Substitutions in a minibinder against a Moorena DUF4351 protein

The surface that the binder covered on its target, a DUF4351 domain-containing protein from Moorena, was largely helical. Leucine, isoleucine and valine side chains made much of it hydrophobic, with arginines and a glutamate-bearing loop alongside. The 86-residue minibinder lay against it mainly through its first and second helices. Nothing here was measured: every structure and every effect on binding is a prediction.

Target sequence: MQVPKRLLEQVAAAVDRIEEPLAFANISACTQLLAGLRFDQRLIGELFPEEVMQESVIYQKIIQKGHQLGLLEGKREGKREGKLEGKREGRQEEGYSIIIRQLTRRFGSLDDQLQQGIKKLSVVQLEELSEALLDFETVSDVAVWLASHQQ

Starting binder sequence: SKLYFIKYVAKMFLQELKILVKRNISIKTKEGVVEIASNLAEFIKEEVKEIDDDDDDEEDKEDKAEIKKLADEIEEEVKKLKKKIQ

Predicted starting complex, target first:
């Protein structure tokens, strides 16, 4: 539902009728902050005096709380991303270990270059390699597969 | 989050409104506050509806319920102010 500009103008005029300075500042601050959800800041600035809002204890608390909430959301997102990355790394190391064991059983000891190439693969690529290796006949098939999948 | 922002501002507004209801304030101020508070209570209820999405978690549901309660409390304080104008 759209709130008409006329209603915001009526509310701004009502704020001007508040004679008590602290009440004026606090009510104006709350009104402007909520109006910002639907109205652009230029219109709000034209209708409400900006300087009175800075005298509001409520405004200062809301701004401080907004900074604190932004910090908490950033910390939660970074922590969640770190957990997902660590879980992915653990699965990658497990996949690498299994594939090296399988290839060593089939073809013998792999040179360091092949081992490092396999170690750099993602979980998805390691899963693809585990399926492909069922069809490998020689160790050179490993090198060919890596060359076509490491880009 | 937007819901938490609305909840916090609504709490602060209600707190100020309760102070004004208890004070001896001018009739002009009472009339202004009644008009503002009535419109803010309705605006807050409409904003909660606009934020509705398919993936509301338990915290969002609690915030929406509390915001609706805060809007109702604001309307109750408005009724008290209206009586003092009469």
């Amino acid at each position: 539902m759209q709130v008409p500009k006329r209603l915001l103008e009526q509310v701004a005029a009502a704020v001007d009728r508040i004679e008590e300075p602290l009440a004026f500042a606090n009510i104006s601050a709350c009104t402007q902050l909520l109006a910002g959800l639907r109205f652009d800041q230029r219109l709000i600035g034209e209708l409400f005096p900006e300087e009175v809002m800075q005298e509001s204890v409520i405004y200062q608390k809301i701004i401080q709380k907004g900074h604190q909430l932004g910090l908490l959301e950033g910390k939660r997102e970074g922590k969640r991303e770190g957990k997902l990355e660590g879980k992915r790394e653990g699965r990658q190391e497990e996949g690498y270990s299994i594939i090296i064991r399988q290839l060593t059983r089939r073809f013998g000891s792999l040179d360091d270059q092949l081992q490092q190439g396999i170690k750099k693969l993602s979980v998805v690529q390691l899963e693809e390699l585990s399926e492909a290796l069922l069809d490998f006949e020689t160790v050179s098939d490993v090198a060919v597969w890596l060359a076509s999948h490491q880009q | 989050s937007k819901l938490y922002f609305i909840k916090y501002v609504a709490k602060m507004f209600l707190q100020e409104l309760k102070i004004l209801v208890k004070r001896n304030i001018s009739i002009k101020t009472k009339e202004g506050v009644v008009e503002i508070a009535s419109n803010l209570a309705e605006f807050i209820k409409e904003e909660v509806k606009e934020i509705d999405d398919d993936d509301d978690d338990e915290e969002d549901k609690e915030d929406k319920a509390e915001i609706k309660k805060l809007a109702d409390e604001i309307e109750e304080e408005v009724k008290k102010l209206k009586k003092k104008i009469q």

1. Binding with Phe13 to Leu was predicted to worsen. In the binder's first helix, Phe13 had rested against target Ile27 and Cys30, whereas leucine reached only Cys30. Binder Val9 also lost target Ile62. The smaller side chain probably filled this hydrophobic site less well.

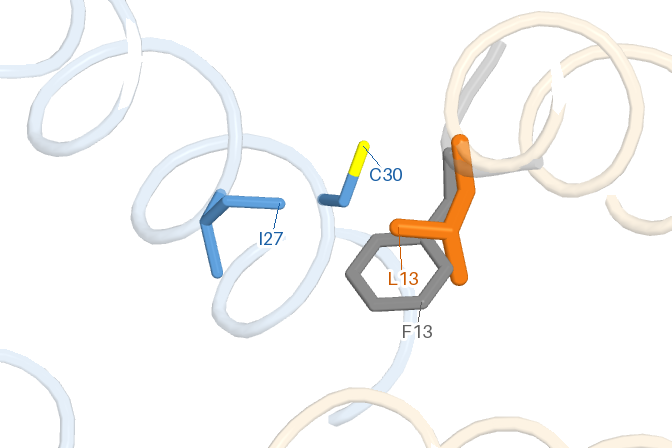
Phe13 to Leu beside target Ile27 and Cys30, with the old side chain gray, the new one orange and target residues blue. Dashes in these pictures mark polar contacts in a single prediction; the text counts only contacts that most of the models share.

2. When Glu16 to Pro, Val33 to Phe and Glu46 to Trp were introduced into the running best, predicted binding was greatly weakened. Glu16 had hydrogen-bonded to target Asn26, Val33 had touched target Ile18, and Glu46 had grazed target Met1. The variant could not be placed reliably, so its contacts were unknown. Proline disrupts helices, making it a plausible but unproven cause.

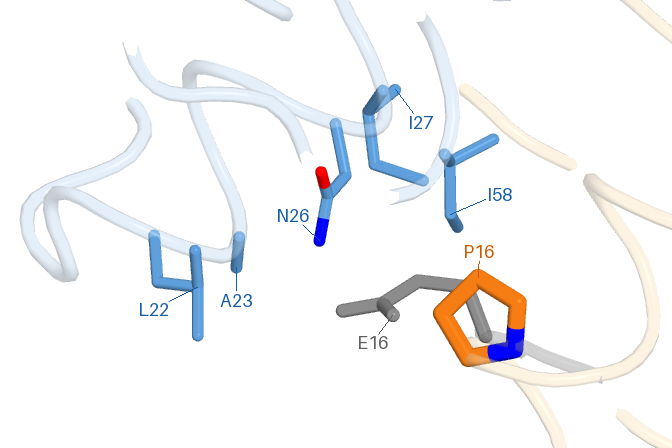
Glu16 to Pro, with target Ala23, Asn26, Ile27 and Ile58.

3. Asp60 to Glu, in the binder's third helix, had a neutral influence on computed binding. Neither side chain kept any steady contact with the target, and the charge was unchanged. The running best remained the starting design.

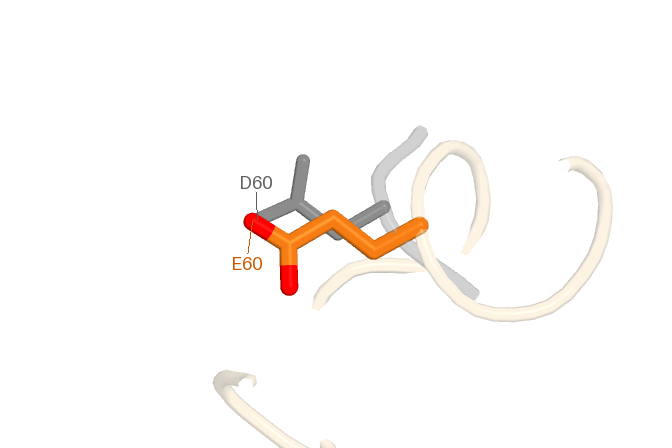
Asp60 to Glu, with no target residue near enough to draw.

4. The predicted effect of Glu16 to Ala, Ile36 to Phe and Glu47 to Tyr, judged against the running best, was a large reduction. No trustworthy arrangement of the complex emerged. Alanine could not make Glu16's hydrogen bond to target Asn26, nor tyrosine Glu47's salt bridge to target Arg38. Phenylalanine may also have crowded the space Ile36 had occupied among target Val11, Ala14, Val15 and Ile27.

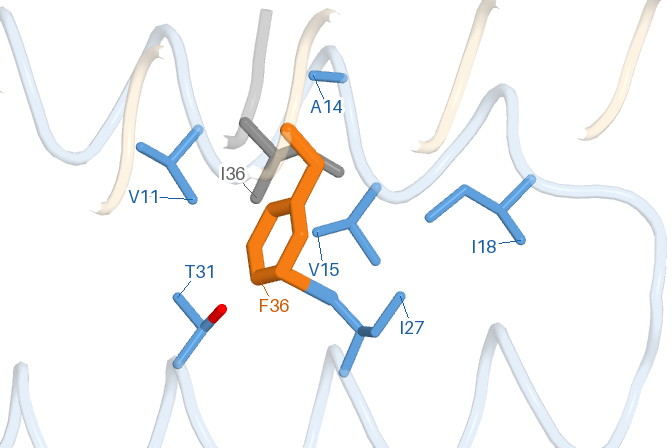
Ile36 to Phe among target Val11, Ala14, Val15 and Ile27.

5. The binder received Tyr8 to Phe, Leu40 to Tyr and Phe43 to Lys. The outcome for modelled binding was a steep decline, and the binder's position became uncertain. Tyr8 had lain against target Ile62 and Lys65, Leu40 against target Leu34, and Phe43 against target Val3, Leu34, Leu37 and Arg38. A positive charge near that arginine or extra bulk at position 40 could each have been costly.

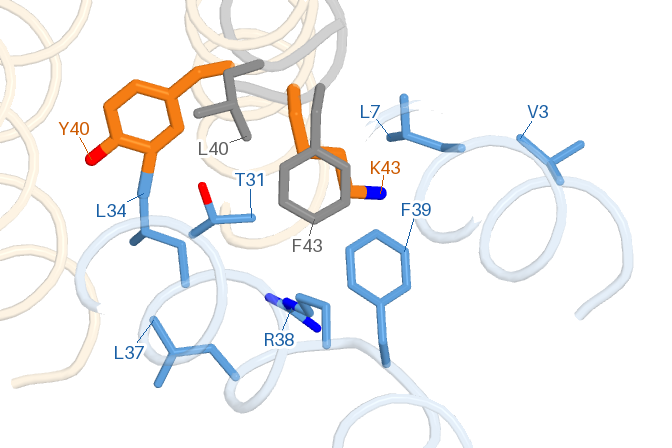
Phe43 to Lys and Leu40 to Tyr near target Leu34, Leu37 and Arg38.

6. Predicted binding with Ala10 to Ile, Leu17 to Ile and Thr29 to Ser improved. Ile10 reached target Leu34, where alanine had made no steady contact, and Ile17 brushed target Ile27. Ser29 preserved threonine's contact with target Ile18 and its hydrogen bonds to target Glu20 and the Glu19 backbone. Binder Phe5 shifted from target Leu33 and Leu37 to Ile62, Gly66 and Leu69. Added hydrophobic contact may have helped, though no substitution could be credited alone. All three were carried forward.

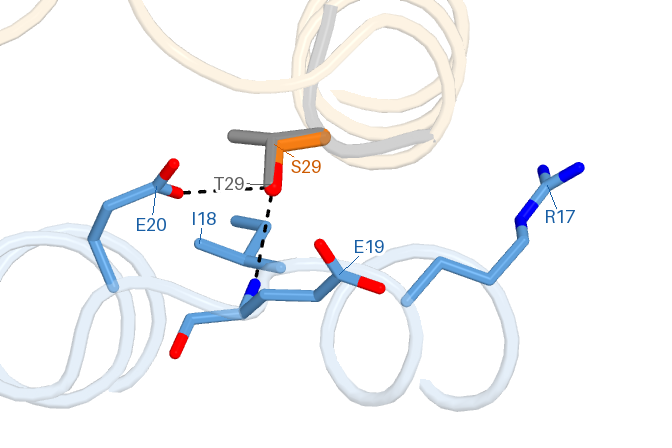
Thr29 to Ser beside target Ile18, Glu19 and Glu20.

7. When Ser1 to Asn, Ile25 to His and Lys28 to Arg entered the running best, computed binding was weakened. Asn1 only grazed the target, while His25, in a binder loop, added a hydrogen bond to target Glu20. Arg28 kept lysine's contact with target Arg17 but not Glu19, and binder Leu20 lost target Ala23. These mixed changes did not clearly explain the decline.

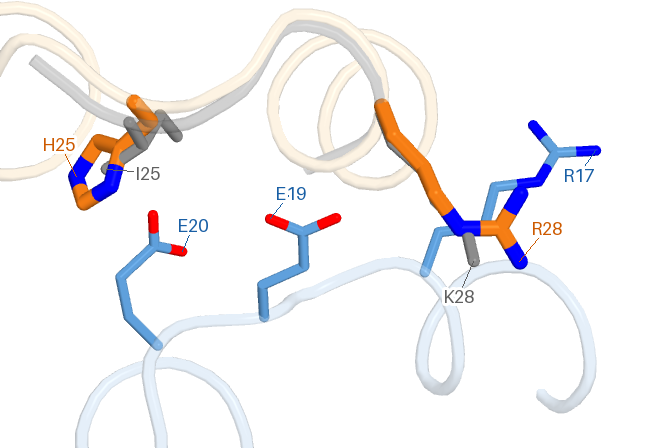
Lys28 to Arg and Ile25 to His, with target Arg17, Glu19 and Glu20.

8. Phe43 to Ile, in the binder's second helix, favored binding in the prediction. The ring had touched target Val3, Leu7, Ala35, Leu37, Arg38 and Phe39, whereas isoleucine touched only Arg38. However, binder Ile36 gained target Thr31, binder Leu40 gained target Leu34, and binder Glu46 formed a salt bridge with target Arg38. Removing the ring apparently let the helix settle better, so a residue with fewer contacts could still serve its neighbours. Ile43 was carried forward.

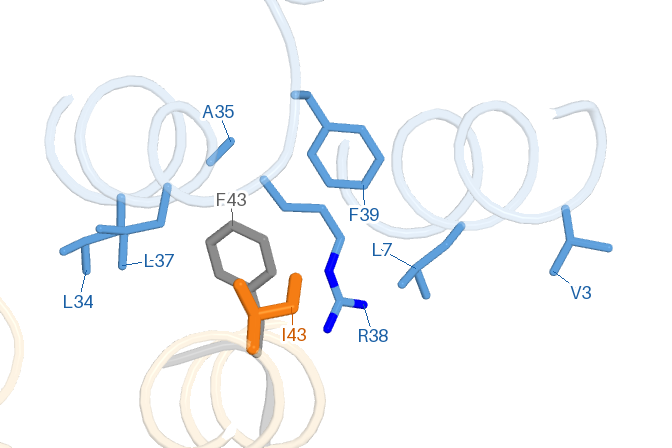
Phe43 to Ile, with target Val3, Leu7, Leu37, Arg38 and Phe39.

9. Against the running best, the computed effect of Ile10 to Phe, Asn39 to Thr and Glu47 to Asp was a large reduction. Phe10 still met target Leu34, and Thr39 still met target Leu7 and Val11. The shorter Asp47 kept the salt bridge to target Arg38 but no longer lay against that residue or target Leu37. So modest a change in contacts left the size of the decline unexplained.

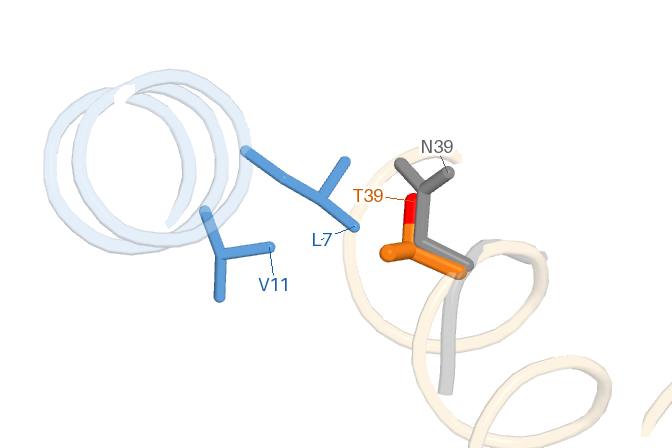
Asn39 to Thr near target Leu7 and Val11, with the old binder overlaid on the new pose.

10. The next substitutions were Tyr4 to Glu, Tyr8 to Val and Glu31 to Lys. The predicted outcome for binding was a decline. Glu4 lost tyrosine's contact with target Leu69, and Val8 retained target Lys65 but not Ile62. Position 31 skimmed target Arg17 before and after. The tyrosine rings had probably covered hydrophobic surface that a charged or short side chain could not.

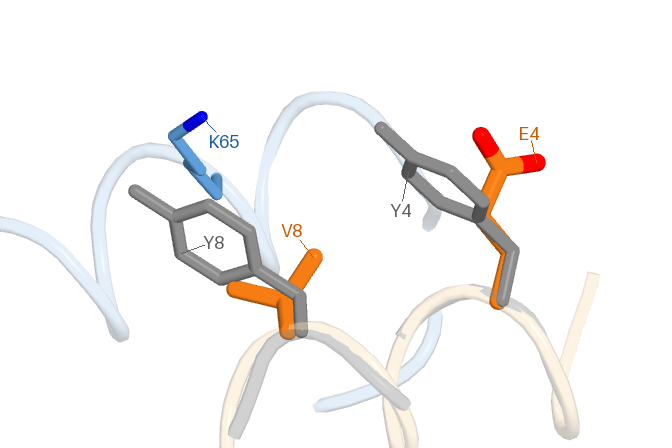
Tyr8 to Val and Tyr4 to Glu, with target Lys65 and the old binder overlaid on the new pose.

11. Binding with Ser26 to Thr, Leu40 to Glu and Ile43 to Val was predicted to worsen sharply. Thr26 kept the hydrogen bond to target Glu19, but the backbone bond to target Glu20 disappeared. Glu40 gained a salt bridge to target Arg38 and lost target Thr31, while Val43 kept Arg38 and added target Met1. Placing a charge against target Leu34 may have cost more than the salt bridge repaid.

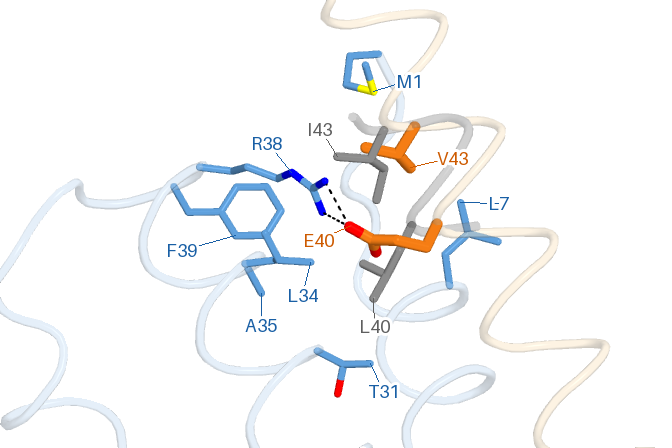
Ile43 to Val and Leu40 to Glu, with target Met1, Thr31, Leu34 and Arg38.

12. When Lys28 to Gln was introduced, modelled binding was left essentially unchanged. Glutamine stayed against target Arg17 and hydrogen-bonded to its backbone, but gave up target Glu19. The positive charge seemed dispensable here. The running best kept Lys28.

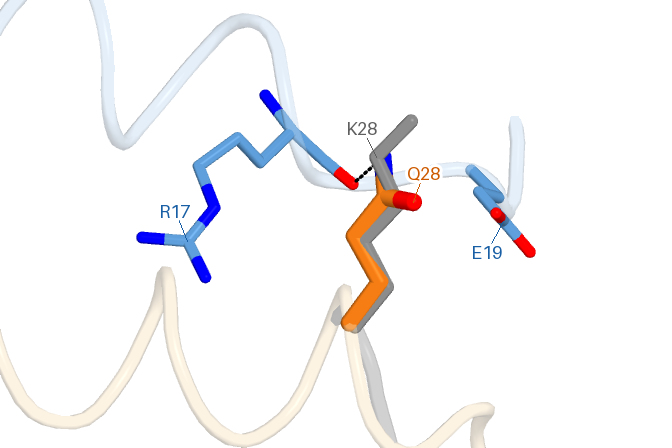
Lys28 to Gln beside target Arg17 and Glu19.

13. Leu20 to Tyr, Glu35 to Val and Ile43 to Thr together disfavored predicted binding. Tyr20 still touched target Ala23 and Ile27, and Thr43 still touched target Arg38, though binder Glu16 lost Ile27. Val35 retained target Ala14 but could not form glutamate's salt bridge with target Arg17, a plausible contributor to the decline.

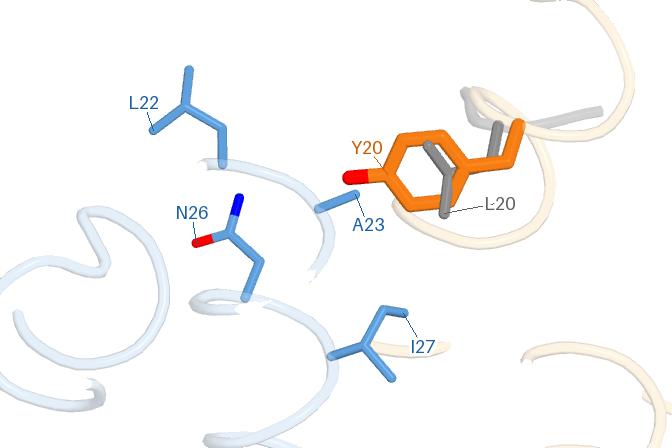
Leu20 to Tyr near target Ala23, Asn26 and Ile27.

14. The modelled effect of Met12 to Trp, Phe13 to Met and Glu31 to Tyr was a large reduction in binding. Trp12 reached beyond target Ile58 and Ile62 to Gln102 and Leu134. Met13 lost target Leu34, and Tyr31 made no steady contact. Binder Leu20, Ser26 and Ile36 also lost contacts, suggesting that the reshaped first helix disturbed the wider fit.

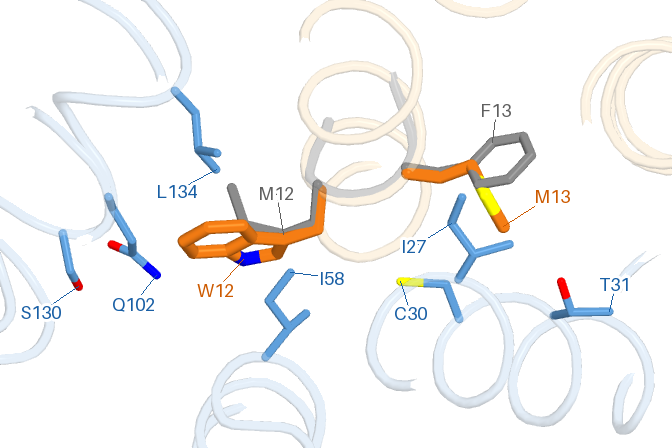
Met12 to Trp and Phe13 to Met, with target Ile27, Cys30, Ile58, Gln102 and Leu134 and the old binder overlaid on the new pose.

15. The substitution Lys28 to Arg was made alone. The predicted outcome for binding was no real change, and it was not carried forward. Arginine kept target Arg17 and lost target Glu19, as in variant 7. That variant's decline therefore more likely came from its other substitutions, although the running best had since changed.

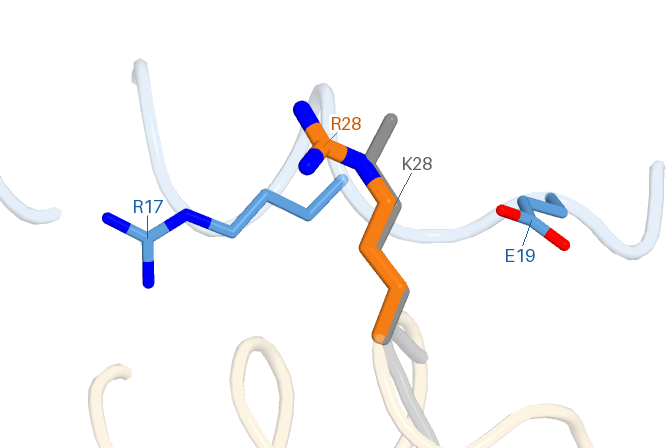
Lys28 to Arg beside target Arg17 and Glu19.

16. Computed binding with Phe13 to Trp worsened greatly. Tryptophan retained target Cys30 and Leu34 and hydrogen-bonded to target Thr31, but both it and binder Ile36 lost target Ile27. With the smaller leucine also faring worse, the site appeared to suit the particular size and shape of phenylalanine.

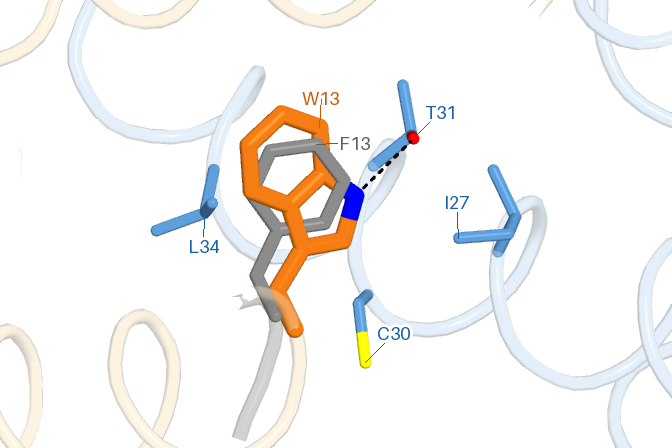
Phe13 to Trp among target Ile27, Cys30, Thr31 and Leu34.

17. When Tyr8 to Gln, Glu35 to Leu and Ile36 to Met were introduced into the running best, predicted binding was weakened. Gln8 left target Ile62 and Lys65, Leu35 lacked the salt bridge to target Arg17, and Met36 lost target Ala14 and Thr31. Any of these losses could have contributed.

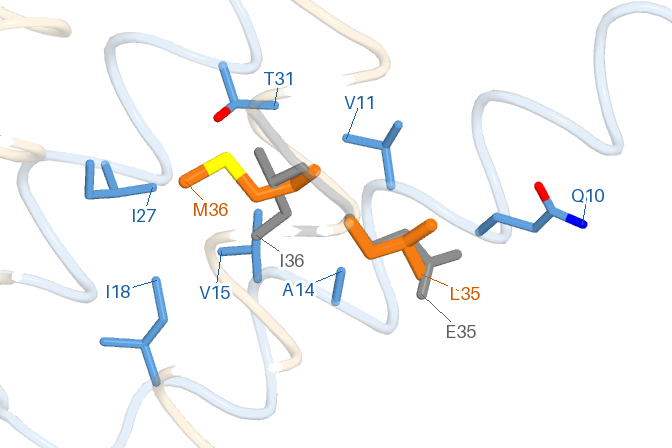
Ile36 to Met and Glu35 to Leu, with target Val11, Ala14, Val15, Ile27 and Thr31 and the old binder overlaid on the new pose.

The best design overall was variant 8, carrying Ala10 to Ile, Leu17 to Ile, Thr29 to Ser and Phe43 to Ile. It was predicted to bind far better than the starting design, with a confidently modelled interface.

Final binder sequence: SKLYFIKYVIKMFLQEIKILVKRNISIKSKEGVVEIASNLAEIIKEEVKEIDDDDDDEEDKEDKAEIKKLADEIEEEVKKLKKKIQ

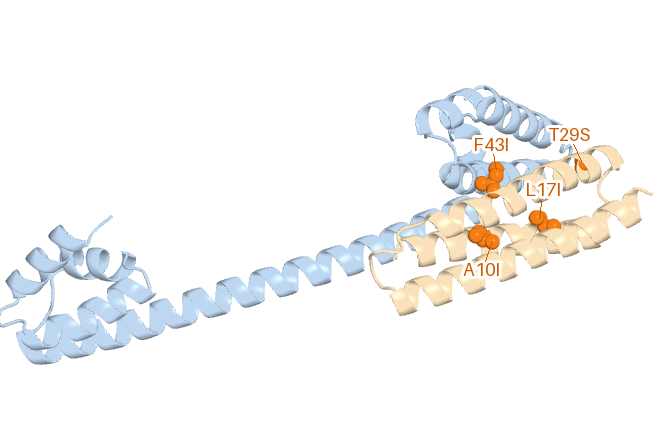
The final complex, with the target pale blue, the binder pale orange and side chains that differ from the start as orange spheres.

The predictions favored well-fitted hydrophobic side chains at the centre of this surface. The clearest preferences were binder Phe13, against target Ile27, Cys30 and Leu34, and binder Ile43 in place of a ring beside target Arg38. Support for other positions came from combined substitutions or contacts alone. It pointed to aliphatic residues at binder positions 9, 10, 36 and 40, covering target Val11, Val15, Thr31 and Leu34. Aromatic residues at binder positions 4, 5 and 8, together with Met12, covered the target from Ile58 to Leu69.

Around that centre, the favored design paired binder Glu35 with target Arg17, binder Glu46 and Glu47 with target Arg38, and binder Glu16 with target Asn26. Binder Ser26 and Ser29 hydrogen-bonded to target Glu19 and Glu20, while positions 28 and 60 tolerated the polar replacements tried. The predictions argued against resizing Phe13 and, less directly, against proline in the first helix, charge at position 40, and removing the tyrosine rings or the glutamates facing target arginines. An added hydrogen bond or salt bridge was no assurance of better predicted binding when hydrophobic contact was lost alongside it.